The target was the Activator of Hsp90 ATPase homolog 1-like protein from Chryseobacterium.

Target sequence: METIKSEVMLLAPLKRVWDCFADPKHISKWFFATHSYKVPKAVNDLREGGKFNYTMEAKDGSFGYQFSGTIQELRDLEKILSRLDDGRSVEFHFVKIDDGTTKFTMLFEPETKNTRETQKRFWDVVLNNFEKYVEKQK

Starting nanobody, numbered sequentially along the chain: QWQLVESGGGLVQAGGSLRLSCTASGFEYDRDDMGWYRQTAGNEREWVAFILSDGSTKYADSVKGRFTISRDNAKNTVYLQMNSLKPEDTAVYYCAAIGWTMDELSWGQGTPVTVSS

In silico complex, binder last:
Amino acid sequence: METIKSEVMLLAPLKRVWDCFADPKHISKWFFATHSYKVPKAVNDLREGGKFNYTMEAKDGSFGYQFSGTIQELRDLEKILSRLDDGRSVEFHFVKIDDGTTKFTMLFEPETKNTRETQKRFWDVVLNNFEKYVEKQK
Amino acid sequence: QWQLVESGGGLVQAGGSLRLSCTASGFEYDRDDMGWYRQTAGNEREWVAFILSDGSTKYADSVKGRFTISRDNAKNTVYLQMNSLKPEDTAVYYCAAIGWTMDELSWGQGTPVTVSS
């Protein structure tokens, strides 16, 4: 199954990008950066075998989404490989470009309910919110 | 297997323009991100501009508004259009291909650019 790639270049140090990605207090803020959505749950047990669960809901009740699964492989400051609860794999990769610049890449198996283009657009938006959030942190 | 060849460097007067090219051989351009770095004598290489596989770009503050990175996937080529060149832009310019791991960084041989006042 061909994976979908979504990626951003962040003007932030690798450690800050990693910490913002993994800490539930940060996740609840960047997973949605719009006034139309809320994140009622963000849990991330950052270890091999740890479970994660991010939820988002439209404030008007029209849409909900759950991103959840189990961390299968964790390489500190480099890679997180996970299996989603629906059996799909997802990978997160962190590449240091220099002391203040990081490339972040998400690779995931597409689900069949939505088109590849819709899924890519959704995650491109999420990663853009992540980029904006991280770059505002010190 | 993967080769990156830079071209287009040379000597130019301050205020002038140059267009650098980087052609990849055997390269799956759509799967890798590309960028330009530069290095002055006695200093570490620093990034100048990046273009991601989706076409989005990012620039170092020192070149923003003067340099433009672009790519032509049909030719496996990335360009750096350098306008309003300044003597401080003098450096060896390197093309880089960037994968999603640190081990995926590949470099070209470099193309020297000299901007005279």

All structures and outcomes below are computed predictions, and none was measured in an experiment.

## Trial 1

With the CDR3 substitutions W100L and M102K, the nanobody ranked far higher than the starting design and became the baseline. W100 had packed against target K5, H93, T105 and L107, and the smaller leucine kept all but K5. M102 had rested on target V95, whereas lysine only grazed V95 and E78. Leucine may have fitted its patch more easily, and a positive charge may have suited the nearby glutamate, but their contributions were not separated.

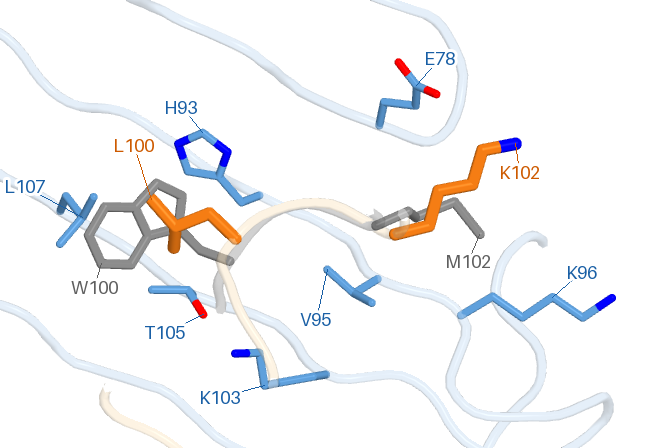
W100L and M102K near target E78, H93, V95, T105 and L107, with old side chains in gray, new ones in orange and target residues in blue. Dashes in these pictures mark polar contacts in a single prediction; the text follows the consensus of the predictions, so the two can differ.

## Trial 2

Combining S53Y in CDR2 with L100S in CDR3 lowered the ranking sharply, and neither was kept. S53 had hydrogen-bonded to target K5 and E7, but the bulky tyrosine only brushed E7. Serine at binder position 100 made glancing contacts where leucine had packed against target H93, T105 and L107. Either the lost hydrogen bonds or the lost nonpolar packing could explain the drop.

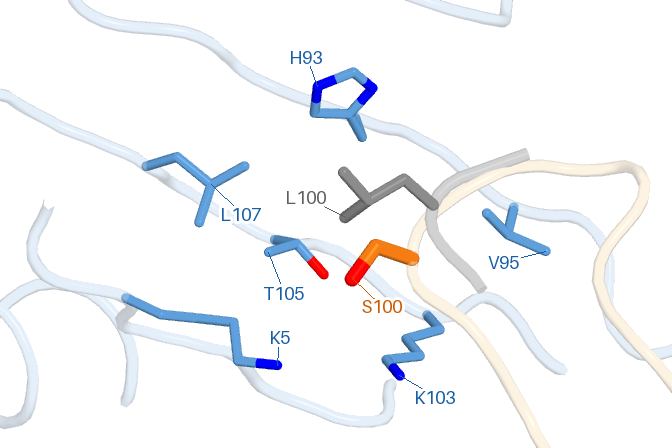
L100S among target K5, H93, V95, K103, T105 and L107.

## Trial 3

The variant with L52F in CDR2 and L100F in CDR3 ranked far lower, so the baseline stood. L52 had lain against target E7 and V8, and L100 against target H93, T105 and L107. With both phenylalanines, no reliable binding arrangement was predicted. A rigid ring may have been hard to accommodate at either site, though there were no dependable contacts to confirm this.

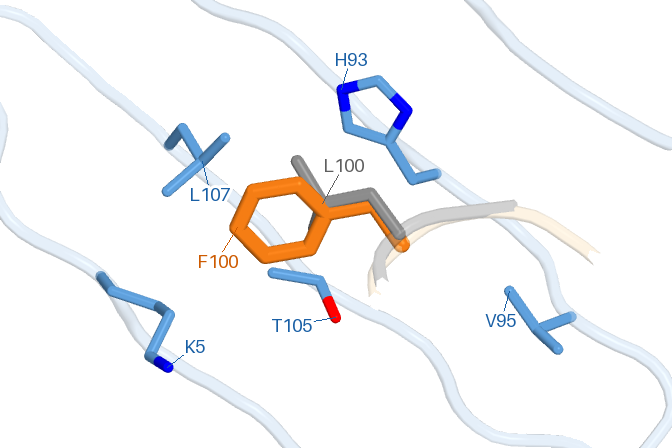
L100F with target K5, H93, V95, T105 and L107.

## Trial 4

S53N, together with T101D in CDR3, ranked lower and was set aside. The longer asparagine stayed near target K5 and E7 without reproducing serine's hydrogen bonds to them. Binder residue 101 had only marginal contact with target V95 before and after. The lost bonds offered the more visible explanation, although a cost from the added negative charge could not be excluded.

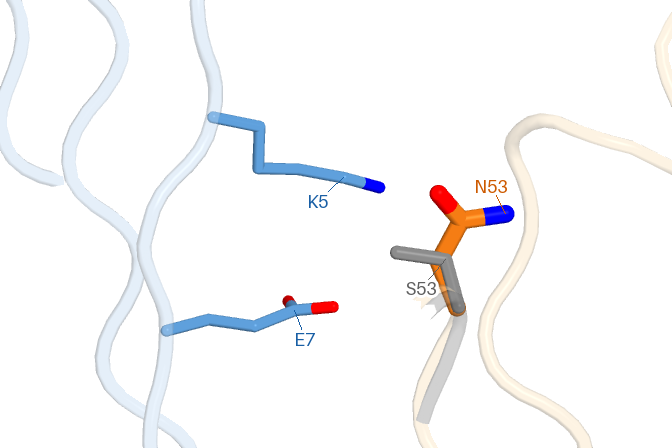
S53N beside target K5 and E7.

## Trial 5

The CDR2 substitutions L52A and D54G raised the ranking, and both entered the baseline. Alanine gave up leucine's packing against target E7 and V8, retaining a light touch on E7. Binder residue 54 had no stable target contact in either form. In the framework, Y37 gained packing against target I97 and D98 and a hydrogen bond to target T101, while binder W47 lost its contacts with I97 and D98. Binder D32 also lost a salt bridge to target K5. These exchanges did not clearly explain the gain, though glycine may have eased the loop's conformation.

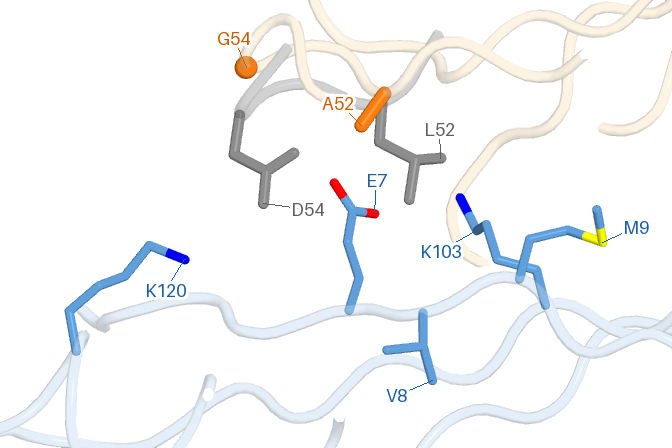
L52A and D54G with target E7, V8, M9, K103 and K120.

## Trial 6

Pairing the reversal A52L with S53T gave a lower-ranking design, which was not retained. Leucine again packed against target E7 and V8. Threonine kept serine's hydrogen bond to target K5, packed against that residue and added a bond to E7. Elsewhere, binder Y37 lost its contacts with target I97, D98 and T101, which were taken up by binder W47 and F50. The richer contacts at the substituted positions did not account for the decline.

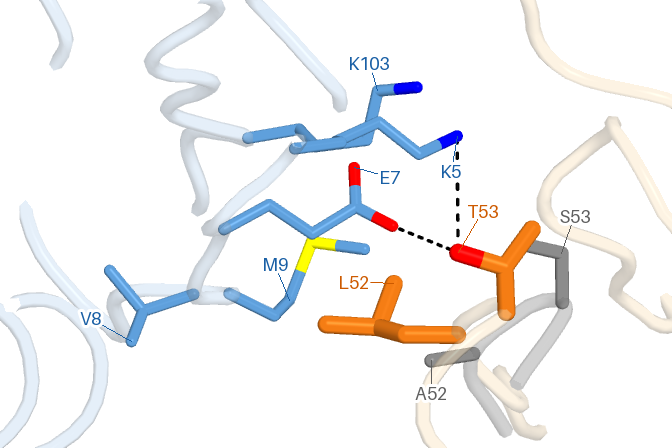
A52L and S53T near target K5, E7, V8 and M9.

## Trial 7

I98W and L100S, both in CDR3, ranked far below the baseline and were dropped. I98 had packed against target I97 and K103, with a backbone hydrogen bond to K103, while L100 had covered target H93, T105 and L107. The variant could not be placed on the target with confidence. Tryptophan may have crowded its site, and serine may have left the neighbouring patch uncovered.

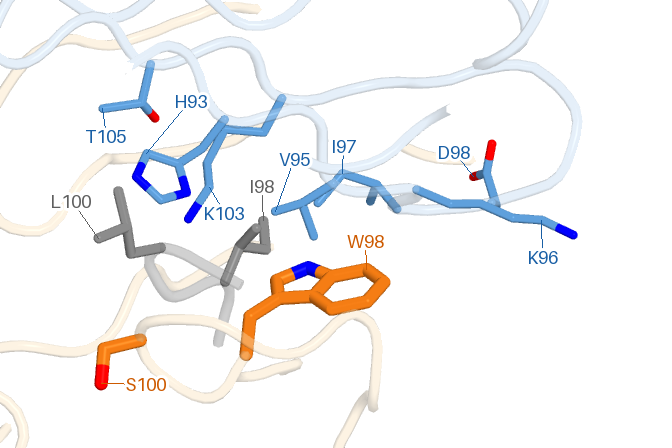
I98W and L100S with target H93, V95, I97, K103 and T105.

## Trial 8

The ranking fell steeply with F50Y in CDR2 and L105I in CDR3, leaving the baseline unchanged. Either ring at binder position 50 packed against target M9. Isoleucine, which branches closer to the backbone, lost leucine's packing against target I97 and only skimmed V95 and K96. Binder Y37 also lost its contacts with target D98 and T101. A looser fit around target I97 was a plausible cause, but tyrosine's added hydroxyl may also have contributed.

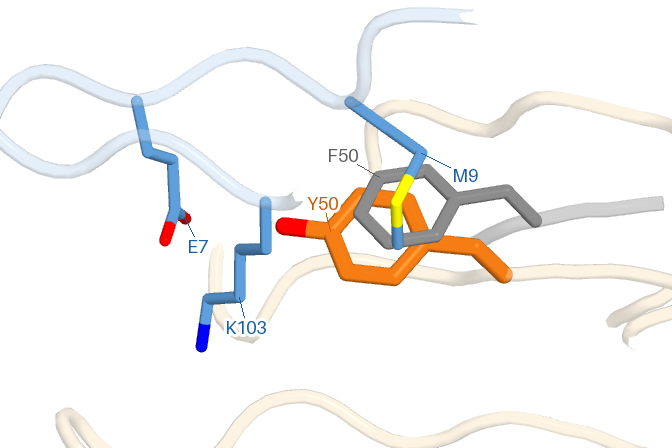
F50Y near target E7, M9 and K103.

## Trial 9

D32F in CDR1, combined with A52L, ranked higher and gave the next baseline. Neither aspartate nor phenylalanine at binder position 32 held a persistent target contact. Leucine packed against target E7 and M9, where alanine had scarcely reached E7. Binder F50 gained packing against target I97 and T101, and binder I98 against target V95. Broader nonpolar contact may have helped, but A52L had also been part of a lower-ranking pair in trial 6, so it could not take the credit alone.

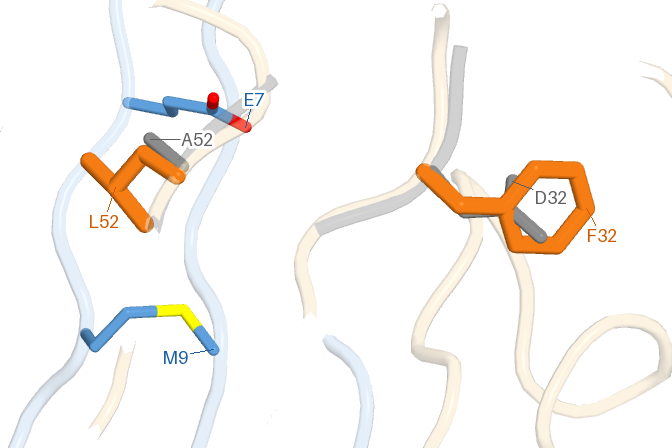
D32F and A52L with target E7 and M9.

## Trial 10

The CDR3 pair K102H and L105M ranked far lower and was rejected. In the baseline, K102 packed against target E78 and formed a salt bridge with it. Histidine, shorter and mostly uncharged, lost both interactions and only grazed target V95 and K96. Methionine made no lasting contact in place of leucine's packing against target I97. Binder Y37 also disengaged from target I97, D98 and T101, suggesting a disturbance that spread beyond the loop.

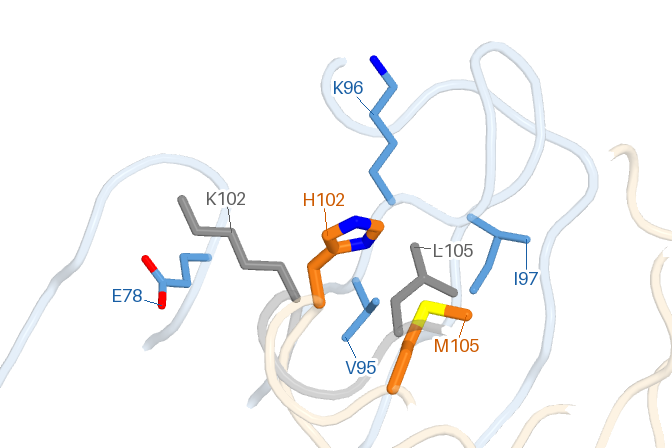
K102H and L105M near target E78, V95, K96 and I97.

## Trial 11

Introducing L52M and K58I into CDR2 left the design far lower in rank, and the baseline was retained. Methionine packed against target E7 and M9 as leucine had. K58 had formed salt bridges with E131 and E135 on a target helix, hydrogen-bonded to the backbone of target M9 and packed against L11. Isoleucine offered only packing against M9. The loss of lysine's charge and reach was therefore the likelier cause, although it was not tested alone.

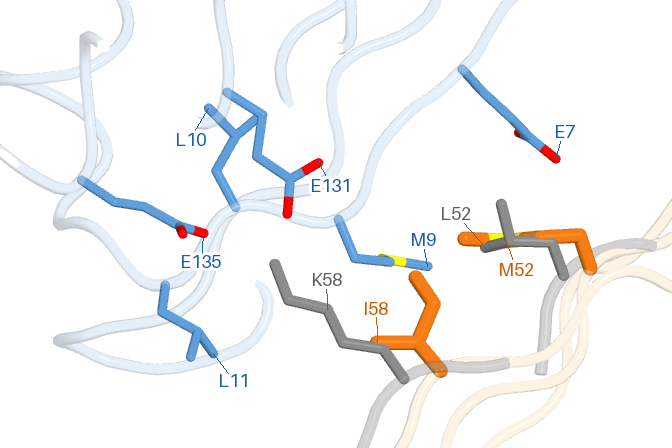
L52M and K58I with target E7, M9, L11, E131 and E135.

## Trial 12

A variant carrying G99D and L105I in CDR3 ranked far lower and was discarded. The backbone of G99 had hydrogen-bonded to target K103, and L105 had rested against target I97. No trustworthy placement emerged for the variant. Although aspartate could in principle pair with lysine, a side chain at binder position 99 may have clashed or distorted the backbone.

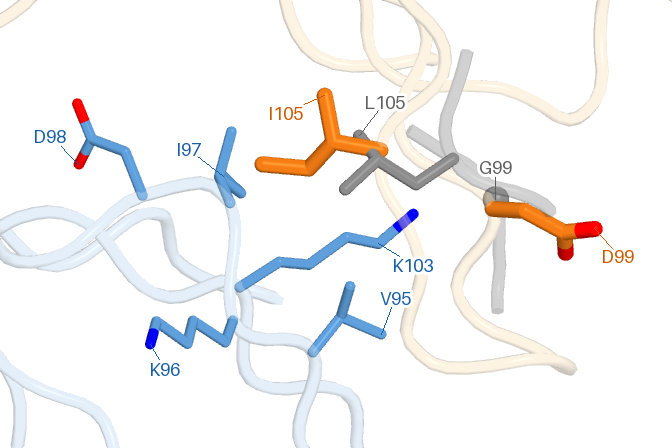
G99D and L105I, with the variant overlaid on the baseline's pose, near target V95, I97 and K103.

## Trial 13

F50W with G99D ranked far beneath the baseline, and neither was carried forward. F50 had packed against target M9, I97 and T101, while G99 had supplied its backbone bond to target K103. The predicted complex was too uncertain to assign new contacts. The same uncertainty in trial 12 cast suspicion on the shared G99D, though tryptophan may also have been too large for its site.

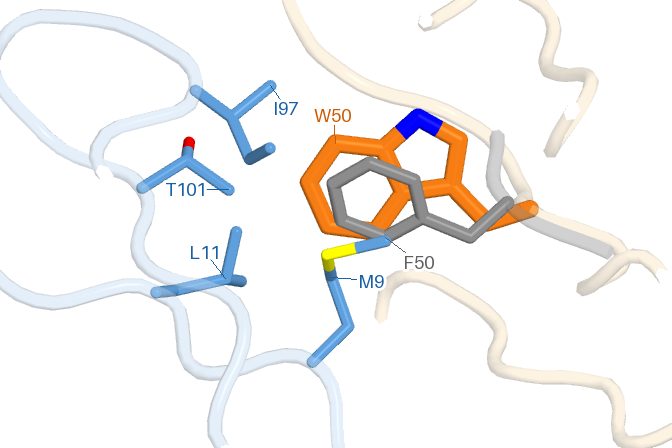
F50W among target M9, L11, I97 and T101.

## Trial 14

D33N in CDR1 and L100N in CDR3 produced a much lower ranking, so the baseline held. D33 had formed a salt bridge with target K103 and packed against M9, while lying close to the like-charged target E7. Asparagine exchanged these interactions for a hydrogen bond to E7. At binder position 100, the polar amide made only faint contacts, including with target H93, T105 and L107. Any relief of charge repulsion was apparently outweighed by the lost salt bridge, the lost packing or both.

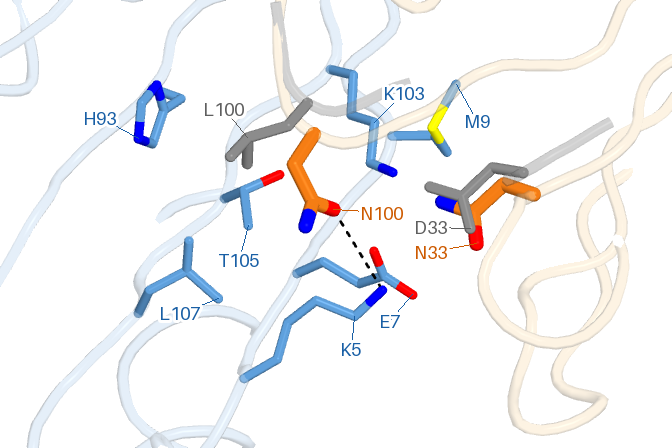
D33N and L100N with target E7, M9, H93, K103, T105 and L107.

## Trial 15

When D33N was paired with I98L in CDR3, the design ranked far lower and was not adopted. N33 again hydrogen-bonded to target E7 and lacked the salt bridge to K103. I98 had packed against target M9, V95, I97 and K103 and bonded to K103 through its backbone, whereas leucine maintained no consistent contact. Side-chain shape may thus have mattered at binder position 98, but its effect could not be separated from that of D33N.

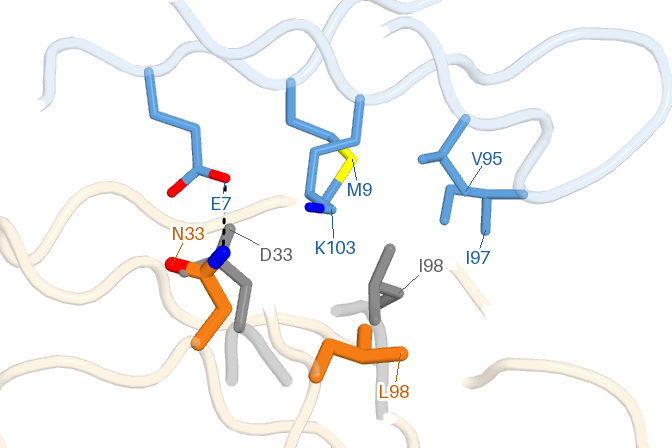
D33N and I98L near target E7, M9, V95, I97 and K103.

## Final design and target preferences

The best design was the baseline from trial 9. It differed from the start by D32F, D54G, W100L and M102K, ranked far higher, and had a confidently predicted interface.

Final sequence: QWQLVESGGGLVQAGGSLRLSCTASGFEYDRFDMGWYRQTAGNEREWVAFILSGGSTKYADSVKGRFTISRDNAKNTVYLQMNSLKPEDTAVYYCAAIGLTKDELSWGQGTPVTVSS

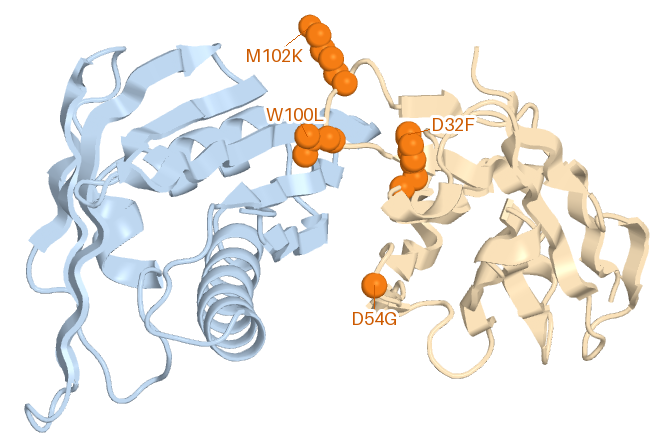
The whole final complex, with the target in pale blue, the binder in pale orange and side chains that differ from the start as orange spheres.

The predictions favored a binder that covered the target's strands with nonpolar side chains of suitable shape. Binder F50 and I98 both lay against target M9 and I97, L52 against target E7 and M9, L100 against target H93, T105 and L107, and L105 against target I97. The framework aromatics Y37, W47 and W107 extended this surface over target L11, I97, D98 and T101.

Around that packing, the predictions favored complementary charges: aspartate at binder position 33 for target K103, lysine at 58 for target E131 and E135, and lysine at 102 for target E78. Small residues supplied hydrogen bonds, from binder S53 to target K5 and from the backbone of binder G99 to target K103.

Because substitutions came in pairs, preferences at single positions remained inferences. Within that limit, the predictions argued against removing the binder's salt-bridging charges, placing polar or aromatic residues at 100, enlarging residues 50, 53 or 99, and replacing I98 or L105, even with an isomer.